# Tuning a nanobody against an antitoxin domain

The target is an Acidobacteriota protein containing an antitoxin Xre/MbcA/ParS-like toxin-binding domain. Its sequence here may represent just one domain.

Target sequence: MAQATVVHKIAPEKTRRPAIHRGAEDTVSKKKATHLFAAVAQGSPIPAGRLRAEIIPDSSWKRSGATLSPSASQSALRLQRVLTLAEAVWGEKEPAVNWLNTPHPELRGATPYSLLKTESGGRAVEDLLIALEHGFAV

Starting binder, a nanobody of 117 residues: QVQLVESGGGLVQAGDSLRLSCAASGRTSGLVTMGWFRQAPGKERERVASIKVKSGRTDYADSVKGRFTISRDNAKRTLYLQMNTLKPEDTAVYYCAAFDANLRTYWGQGTQVTVSS

Folding the sequences together gives this model.
Amino acid sequence: MAQATVVHKIAPEKTRRPAIHRGAEDTVSKKKATHLFAAVAQGSPIPAGRLRAEIIPDSSWKRSGATLSPSASQSALRLQRVLTLAEAVWGEKEPAVNWLNTPHPELRGATPYSLLKTESGGRAVEDLLIALEHGFAV
Amino acid sequence: QVQLVESGGGLVQAGDSLRLSCAASGRTSGLVTMGWFRQAPGKERERVASIKVKSGRTDYADSVKGRFTISRDNAKRTLYLQMNTLKPEDTAVYYCAAFDANLRTYWGQGTQVTVSS
Repeated sequence: MAQATVVHKIAPEKTRRPAIHRGAEDTVSKKKATHLFAAVAQGSPIPAGRLRAEIIPDSSWKRSGATLSPSASQSALRLQRVLTLAEAVWGEKEPAVNWLNTPHPELRGATPYSLLKTESGGRAVEDLLIALEHGFAV
Repeated sequence: QVQLVESGGGLVQAGDSLRLSCAASGRTSGLVTMGWFRQAPGKERERVASIKVKSGRTDYADSVKGRFTISRDNAKRTLYLQMNTLKPEDTAVYYCAAFDANLRTYWGQGTQVTVSS
């Protein structure tokens, strides 16, 4: 019992700005998401539609009106965060996108992009980018 | 693989300047960060300075800020450390290091810098 209580007390600062305020204000328009996938496609031989389908299934995309579902919105926001981090690491969009689409040994051979479908996969990619950004910074 | 070879170390007096060089060869296109580390006798290796290969953003240990400058010549694939106003506390073996996109770190053999008072 005490361990769980201590863990709760230790963890409160881990949630920097939790997605809890992601109600209607955190939803993503289909137009904005289309723009994000087009941006990823610029550095990739894979068309934007297939890139989108990997992290937002066709069924969810087709059912969406002007605004994505909450889960699809979370996937789009993860992509946006990861792109921002990757551009900080690489200094330019093209090499950042290339990295996202290249299999990575620390991800068991998965591409960083493919992991963005889930929150846990996105967290792994963000952790990897943080490690890359802060390499040799101590 | 990446190979790193340092040069430019030596014996100098306090207040002097030195410039260290590090020649990088091999598959350097995947490097994310390069840096200089140093290890004094009886101490742990510490980061001195780092530079992001693409953006050029730099970071320095507090002990060397304002005195040391890290830079890189992209065309020659050479990393530099300009060390000004050297102090006896700067005496150490200086290592070039490179960090790649797969989180692998490559080290040079080191070059000795000795600063006498």

The site on the target combines helical residues, including Trp90, Leu132 and Glu133, with loop residues such as His104, Pro105 and Phe136. Numbering runs sequentially along each chain, without an antibody scheme, and CDR1, CDR2 and CDR3 are the nanobody's binding loops.

All structures and changes in binding are computed, not measured. Each mutant is built on and compared with the running best, initially the starting binder.

## 1. Ser50Leu

The binder's Ser50, in CDR2, just grazes target Phe136. Hypothetically, would Ser50Leu make binding worse or better?

Prediction: Far worse. No reliable bound arrangement emerges, and the mutation is dropped. There may be too little room beside Phe136 for a branched leucine.

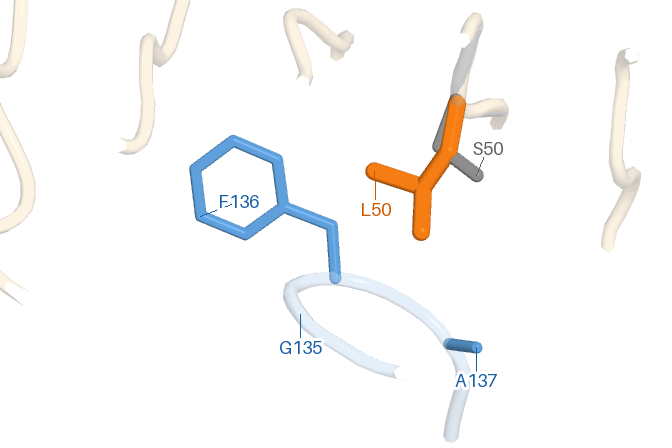
Ser50Leu is overlaid on the earlier pose, with the old side chain gray, the new one orange, and target Gly135, Phe136 and Ala137 blue. The close-ups each come from a single predicted structure, whose polar contacts are dashed; the discussion ignores those that don't recur across predictions.

## 2. Ala97Glu

In CDR3, Ala97 rests against target Phe136. Does Ala97Glu leave the target bound more firmly than the running best does?

Prediction: No, much less firmly. The mutant cannot be placed with confidence, and alanine stays. A longer, charged side chain probably fits poorly where a methyl group meets an aromatic ring.

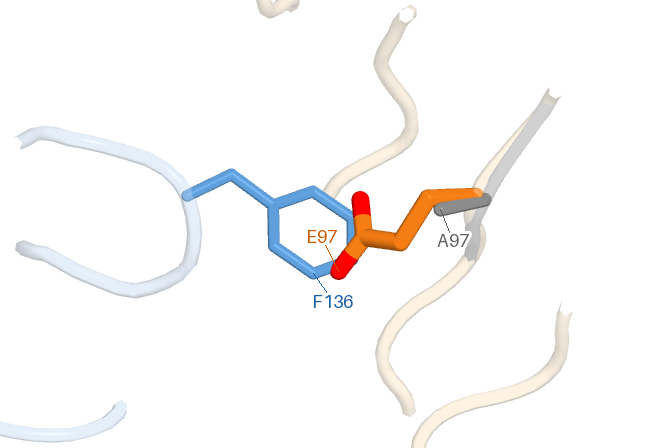
Ala97Glu is superimposed on the earlier pose beside target Phe136.

## 3. Gly35Asp and Ala98Ser

Gly35 in CDR1 and Ala98 in CDR3 both brush target Phe136. Could Gly35Asp with Ala98Ser give the binder a tighter hold?

Prediction: No, a much looser hold. The pair yields no dependable pose and is discarded. Added polarity near the ring may be costly, though either mutation could be responsible.

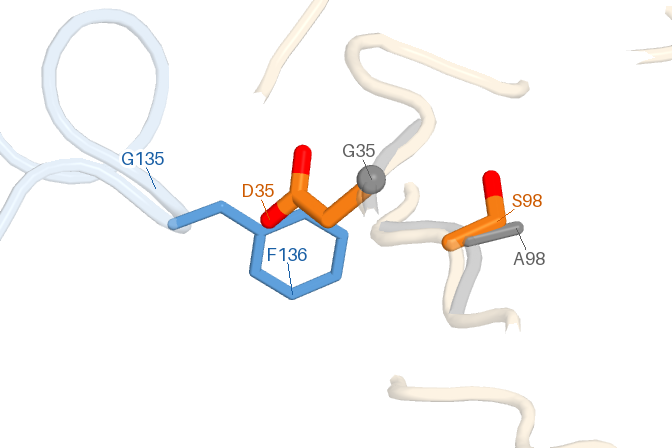
Gly35Asp and Ala98Ser are overlaid on the earlier pose near target Gly135 and Phe136.

## 4. Thr33Pro

Thr33, in CDR1, lies against target Phe136. Is Thr33Pro likely to hurt the interaction?

Prediction: Yes, it likely hurts a great deal. The binder's placement becomes uncertain, and threonine remains. Proline restricts the backbone and removes its amide hydrogen, which may distort the surface that meets Phe136.

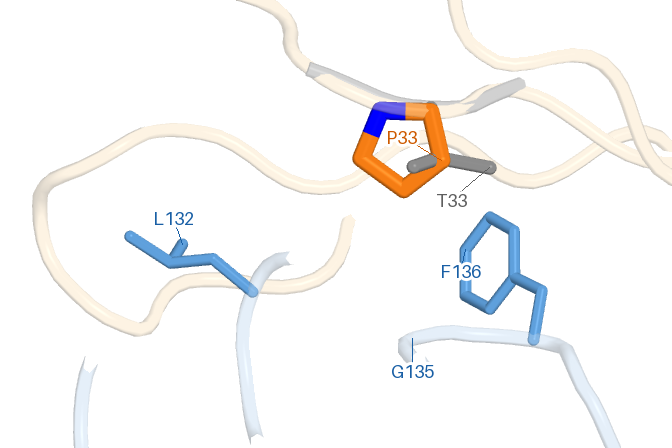
Thr33Pro is set onto the earlier pose with target Leu132, Gly135 and Phe136.

## 5. Asp100Trp and Leu103Ile

Within CDR3, Asp100 skims target Leu132, while Leu103 nestles among target Glu106, Leu128, Ala131 and Leu132. Would Asp100Trp with Leu103Ile make this a worse binder or a better one?

Prediction: Worse. No convincing complex appears, and neither mutation is kept. Tryptophan's bulk or isoleucine's branching near the backbone could upset the loop, but their effects cannot be separated.

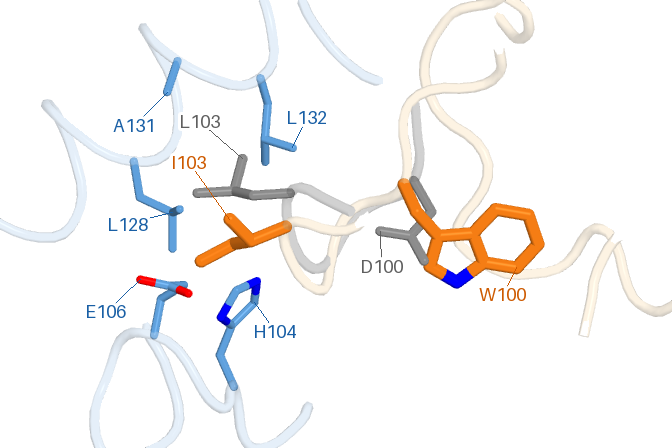
Asp100Trp and Leu103Ile are overlaid on the earlier pose near target Glu106, Leu128, Ala131 and Leu132.

## 6. Lys54Thr and Ser55Ala

In CDR2, Lys54 leans on target Trp90, and Ser55 lightly touches target Gly91. Do Lys54Thr and Ser55Ala leave the target more firmly bound?

Prediction: Yes, more firmly, so this mutant becomes the running best. Thr54 still meets Trp90, and Ala55 brushes target Val89, Trp90 and Gly91, although binder Arg47 stops packing against target Phe136 and Ala137. Compact, uncharged side chains may suit this largely nonpolar patch, but the credit belongs to the pair.

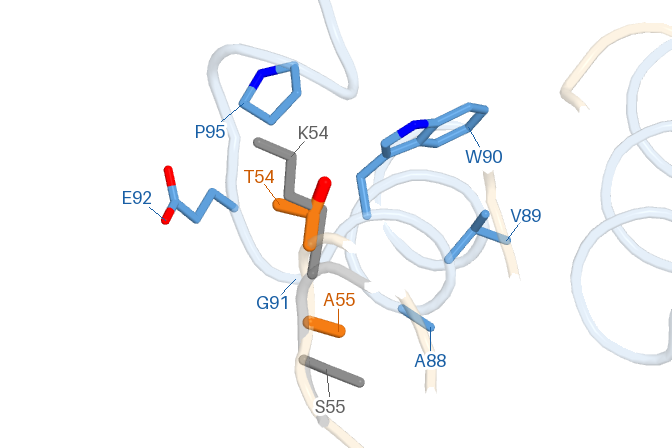
Lys54Thr and Ser55Ala appear beside target Val89, Trp90, Gly91 and Glu92.

## 7. Asn102Gln

In the running best, Asn102 of CDR3 hydrogen-bonds to target His104 and sits against Pro105. Could Asn102Gln tighten the binder's hold?

Prediction: No, the hold loosens, and asparagine stays. Gln102 keeps the Pro105 contact but loses the hydrogen bond, perhaps because the extra methylene carries its amide out of position.

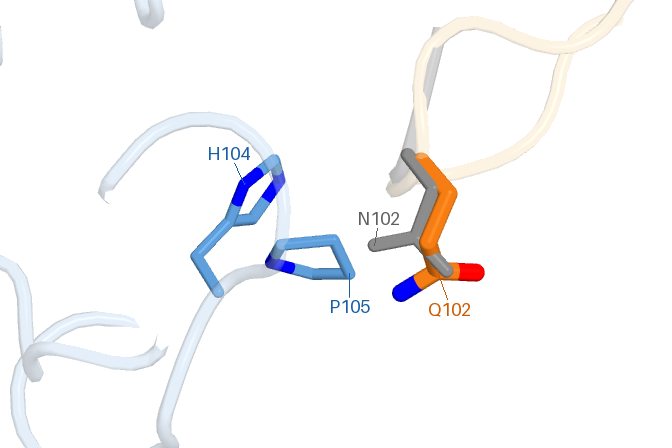
Asn102Gln is shown with target His104 and Pro105.

## 8. Ala98Gly

Ala98 of CDR3 makes only glancing contact with target Phe136. Is Ala98Gly likely to harm the interaction?

Prediction: No, it probably stays about the same. Gly98 grazes Phe136 too, suggesting that the methyl group adds little. The running best keeps its alanine.

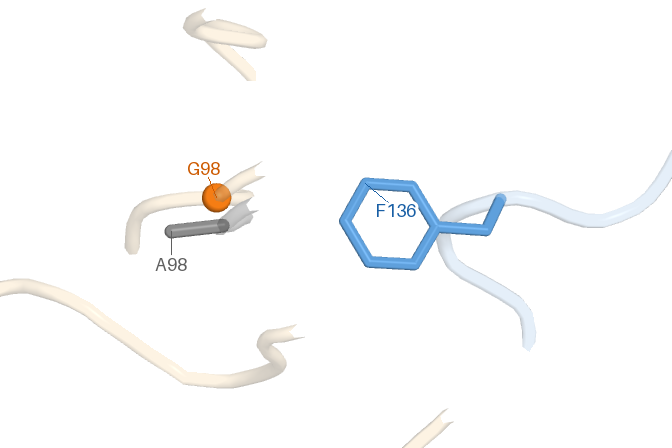
Ala98Gly is drawn next to target Phe136.

## 9. Lys52Arg and Thr54Phe

Lys52 of CDR2 hydrogen-bonds to the backbone of target Leu132 and Glu133, lying along Glu133 and forming a salt bridge with it. Binder Thr54 contacts target Trp90. Would Lys52Arg with Thr54Phe make binding worse or better?

Prediction: Worse, and both are set aside. Arg52 retains the packing and backbone bond with Glu133 but loses the salt bridge and the Leu132 bond. Phe54 still meets Trp90, while binder Asn102 loses its bond to target His104. These polar losses may explain the decline, without showing which mutation causes it.

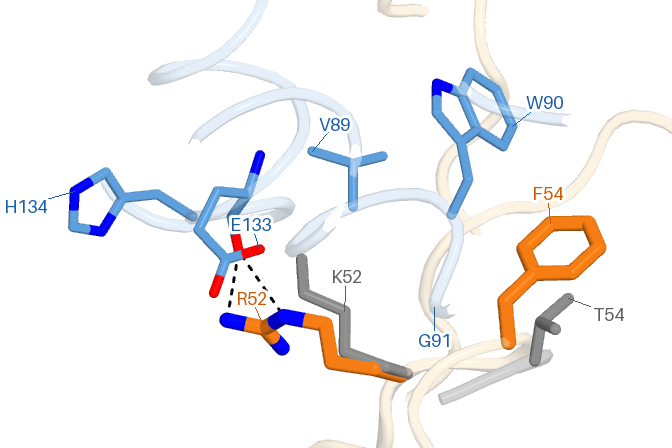
Lys52Arg and Thr54Phe appear near target Trp90 and Glu133, with the old binder overlaid on the new pose.

## 10. Phe99Glu

Phe99 of CDR3 packs against target Ala131, Leu132, Gly135 and Phe136. Does Phe99Glu leave the target bound more firmly than the running best does?

Prediction: Yes, more firmly, and the mutation is carried forward. Glu99 packs only against Phe136 but also hydrogen-bonds to its backbone, and binder Arg57 gains a bond to the backbone of target Glu133. A carboxylate can accept hydrogen bonds from a loop's exposed amides, which plausibly outweighs the lost aromatic packing.

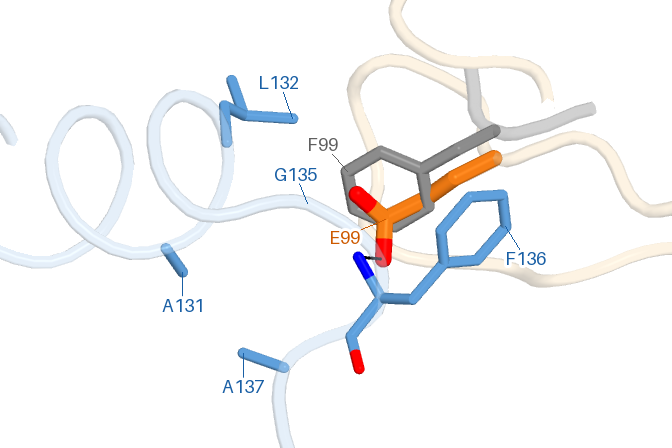
Phe99Glu is shown among target Ala131, Leu132, Gly135, Phe136 and Ala137.

## 11. Gly30Ser and Ala55Leu

Gly30 in CDR1 has no lasting contact with the target, while Ala55 in CDR2 now rests on target Trp90. Could Gly30Ser with Ala55Leu give a tighter hold?

Prediction: Yes, a tighter hold, and both join the running best. Ser30 finds no consistent partner, and Leu55 only skims target Ala88 through Gly91. Binder Thr54 gains contact with target Glu92, and binder Ala101 adds a backbone hydrogen bond to target Trp99, while binder Leu103 leaves target Leu128. The mutated residues' own contacts do not explain the gain, which may reflect a small shift in how the binder sits.

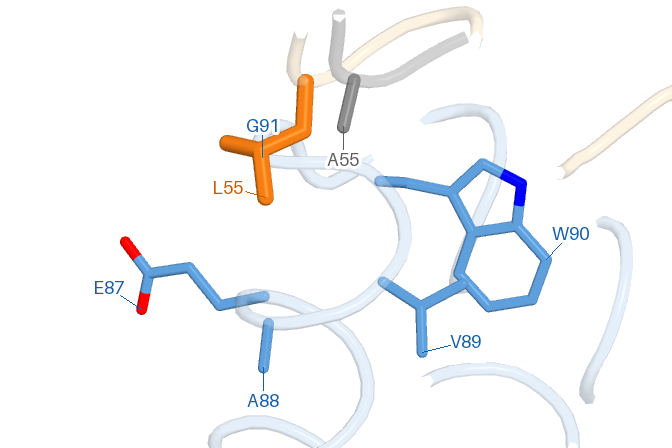
Ala55Leu is drawn alongside target Glu87 through Gly91.

## 12. Ala97Pro and Asn102Asp

In CDR3, Ala97 adjoins target Phe136, and Asn102 now simply packs against target Pro105. Are Ala97Pro and Asn102Asp likely to hurt the interaction?

Prediction: Yes, severely, so neither is kept. Pro97 still meets Phe136, and Asp102 trades Pro105 for a hydrogen bond to target His104. Binder Leu103 regains target Leu128, but the links to target Glu92 and Trp99 disappear. Backbone strain from proline or the new negative charge could be at fault.

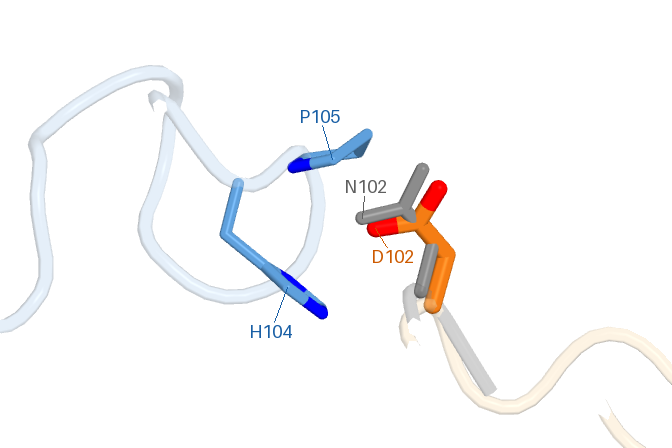
Asn102Asp appears with target His104 and Pro105.

## 13. Arg57Gln and Asn102Asp

Arg57 of CDR2 forms a salt bridge with target Glu133 and hydrogen-bonds to its backbone, while binder Asn102 rests on target Pro105. Would Arg57Gln with Asn102Asp make the binder worse or better?

Prediction: Far worse, and the running best stands. Gln57 has no stable contact, while Asp102 again bonds to target His104. Binder Ser50 and Leu55 gain packing, but Thr54 leaves target Trp90 and Glu92, and the bond to target Trp99 goes. Losing the salt bridge is a plausible cause, although Asn102Asp, never tried alone, may contribute.

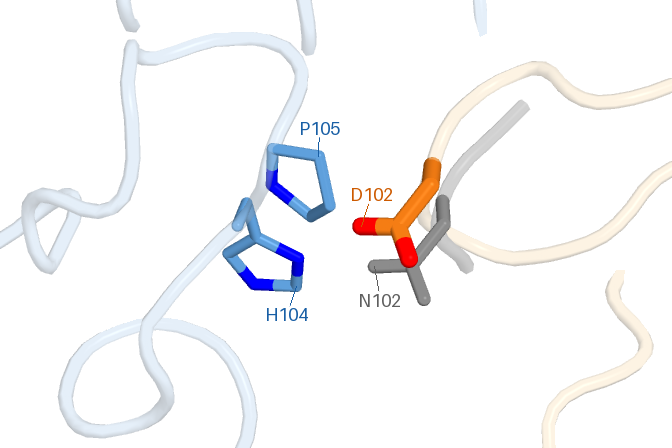
Asn102Asp in this mutant is shown beside target His104 and Pro105.

## 14. Thr33Ile and Leu55Asn

Thr33 in CDR1 contacts target Gly135 and Phe136, and Leu55 in CDR2 brushes target Ala88 through Gly91. Do Thr33Ile and Leu55Asn leave the target more firmly bound?

Prediction: No, far less firmly, and both are dropped. Ile33 keeps the same partners, while Asn55 grazes only Ala88. Binder Thr54 swaps target Glu92 for a bond to the Val89 backbone, and binder Ala101 meets target Trp90. At target Glu133, binder Lys52 gains a salt bridge as Arg57 loses its backbone bond. These mixed changes do not readily explain so large a decline.

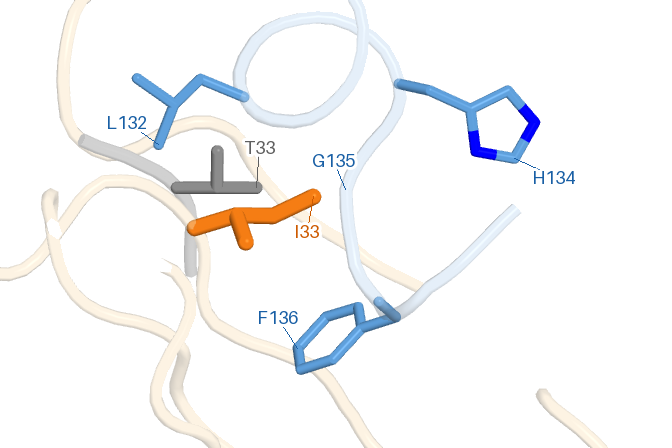
Thr33Ile is drawn with target Leu132, His134, Gly135 and Phe136.

## 15. Lys52Arg and Thr54Ile

In CDR2, Lys52 lies along target Glu133 and bonds to the backbone of Leu132 and Glu133. Binder Thr54 touches target Trp90 and Glu92. Could Lys52Arg with Thr54Ile tighten the hold?

Prediction: No, it loosens greatly, and the pair is discarded. Arg52 preserves lysine's contacts, but Ile54 keeps only Trp90. Binder Ser50, Leu55 and Ala101 gain packing, while Ala101 loses its backbone bond to target His104. Larger side chains may nudge the binder out of alignment, though neither mutation is tested alone.

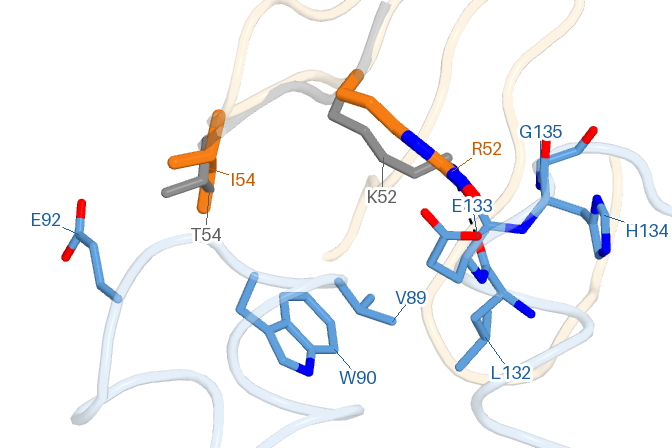
Lys52Arg and Thr54Ile appear near target Trp90, Glu92, Leu132 and Glu133.

## The final design

The overall best is mutant 11, which differs from the start by Gly30Ser, Lys54Thr, Ser55Leu and Phe99Glu. It is predicted to bind far better than the starting nanobody, with moderate confidence in the modelled interface.

Final sequence: QVQLVESGGGLVQAGDSLRLSCAASGRTSSLVTMGWFRQAPGKERERVASIKVTLGRTDYADSVKGRFTISRDNAKRTLYLQMNTLKPEDTAVYYCAAEDANLRTYWGQGTQVTVSS

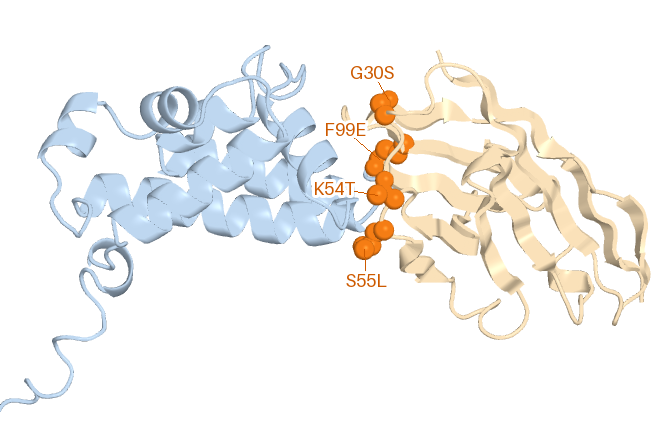
The whole final complex shows the target in pale blue and the binder in pale orange, with side chains that differ from the start as orange spheres.

## What this target wants from a binder

The predictions favor a close fit around target Phe136, supplied by binder Thr33, framework Phe37, Ala97, Glu99 and Thr105. At binder position 99 they prefer glutamate to phenylalanine, the only gain traced to a single mutation. In the final model it hydrogen-bonds to the backbone of target Phe136 and Ala137.

They also favor keeping the positive Lys52 and Arg57 facing target Glu133, and the nonpolar Val32 and Leu103 against target Leu132. Near target Trp90, the preferred combination is a compact threonine at binder position 54 and a nonpolar leucine at 55, although this evidence comes from paired mutations. Binder Ala101 provides backbone bonds to target Trp99 and His104, while the short, neutral Asn102 suits target Pro105.

The predictions argue against bulk at binder position 50, negative charge at 97, proline at 33 and a longer amide at 102. With less certainty about the individual cause, they also discourage aspartate at 35 or 102, proline at 97, and arginine at 52 paired with a larger hydrophobic residue at 54.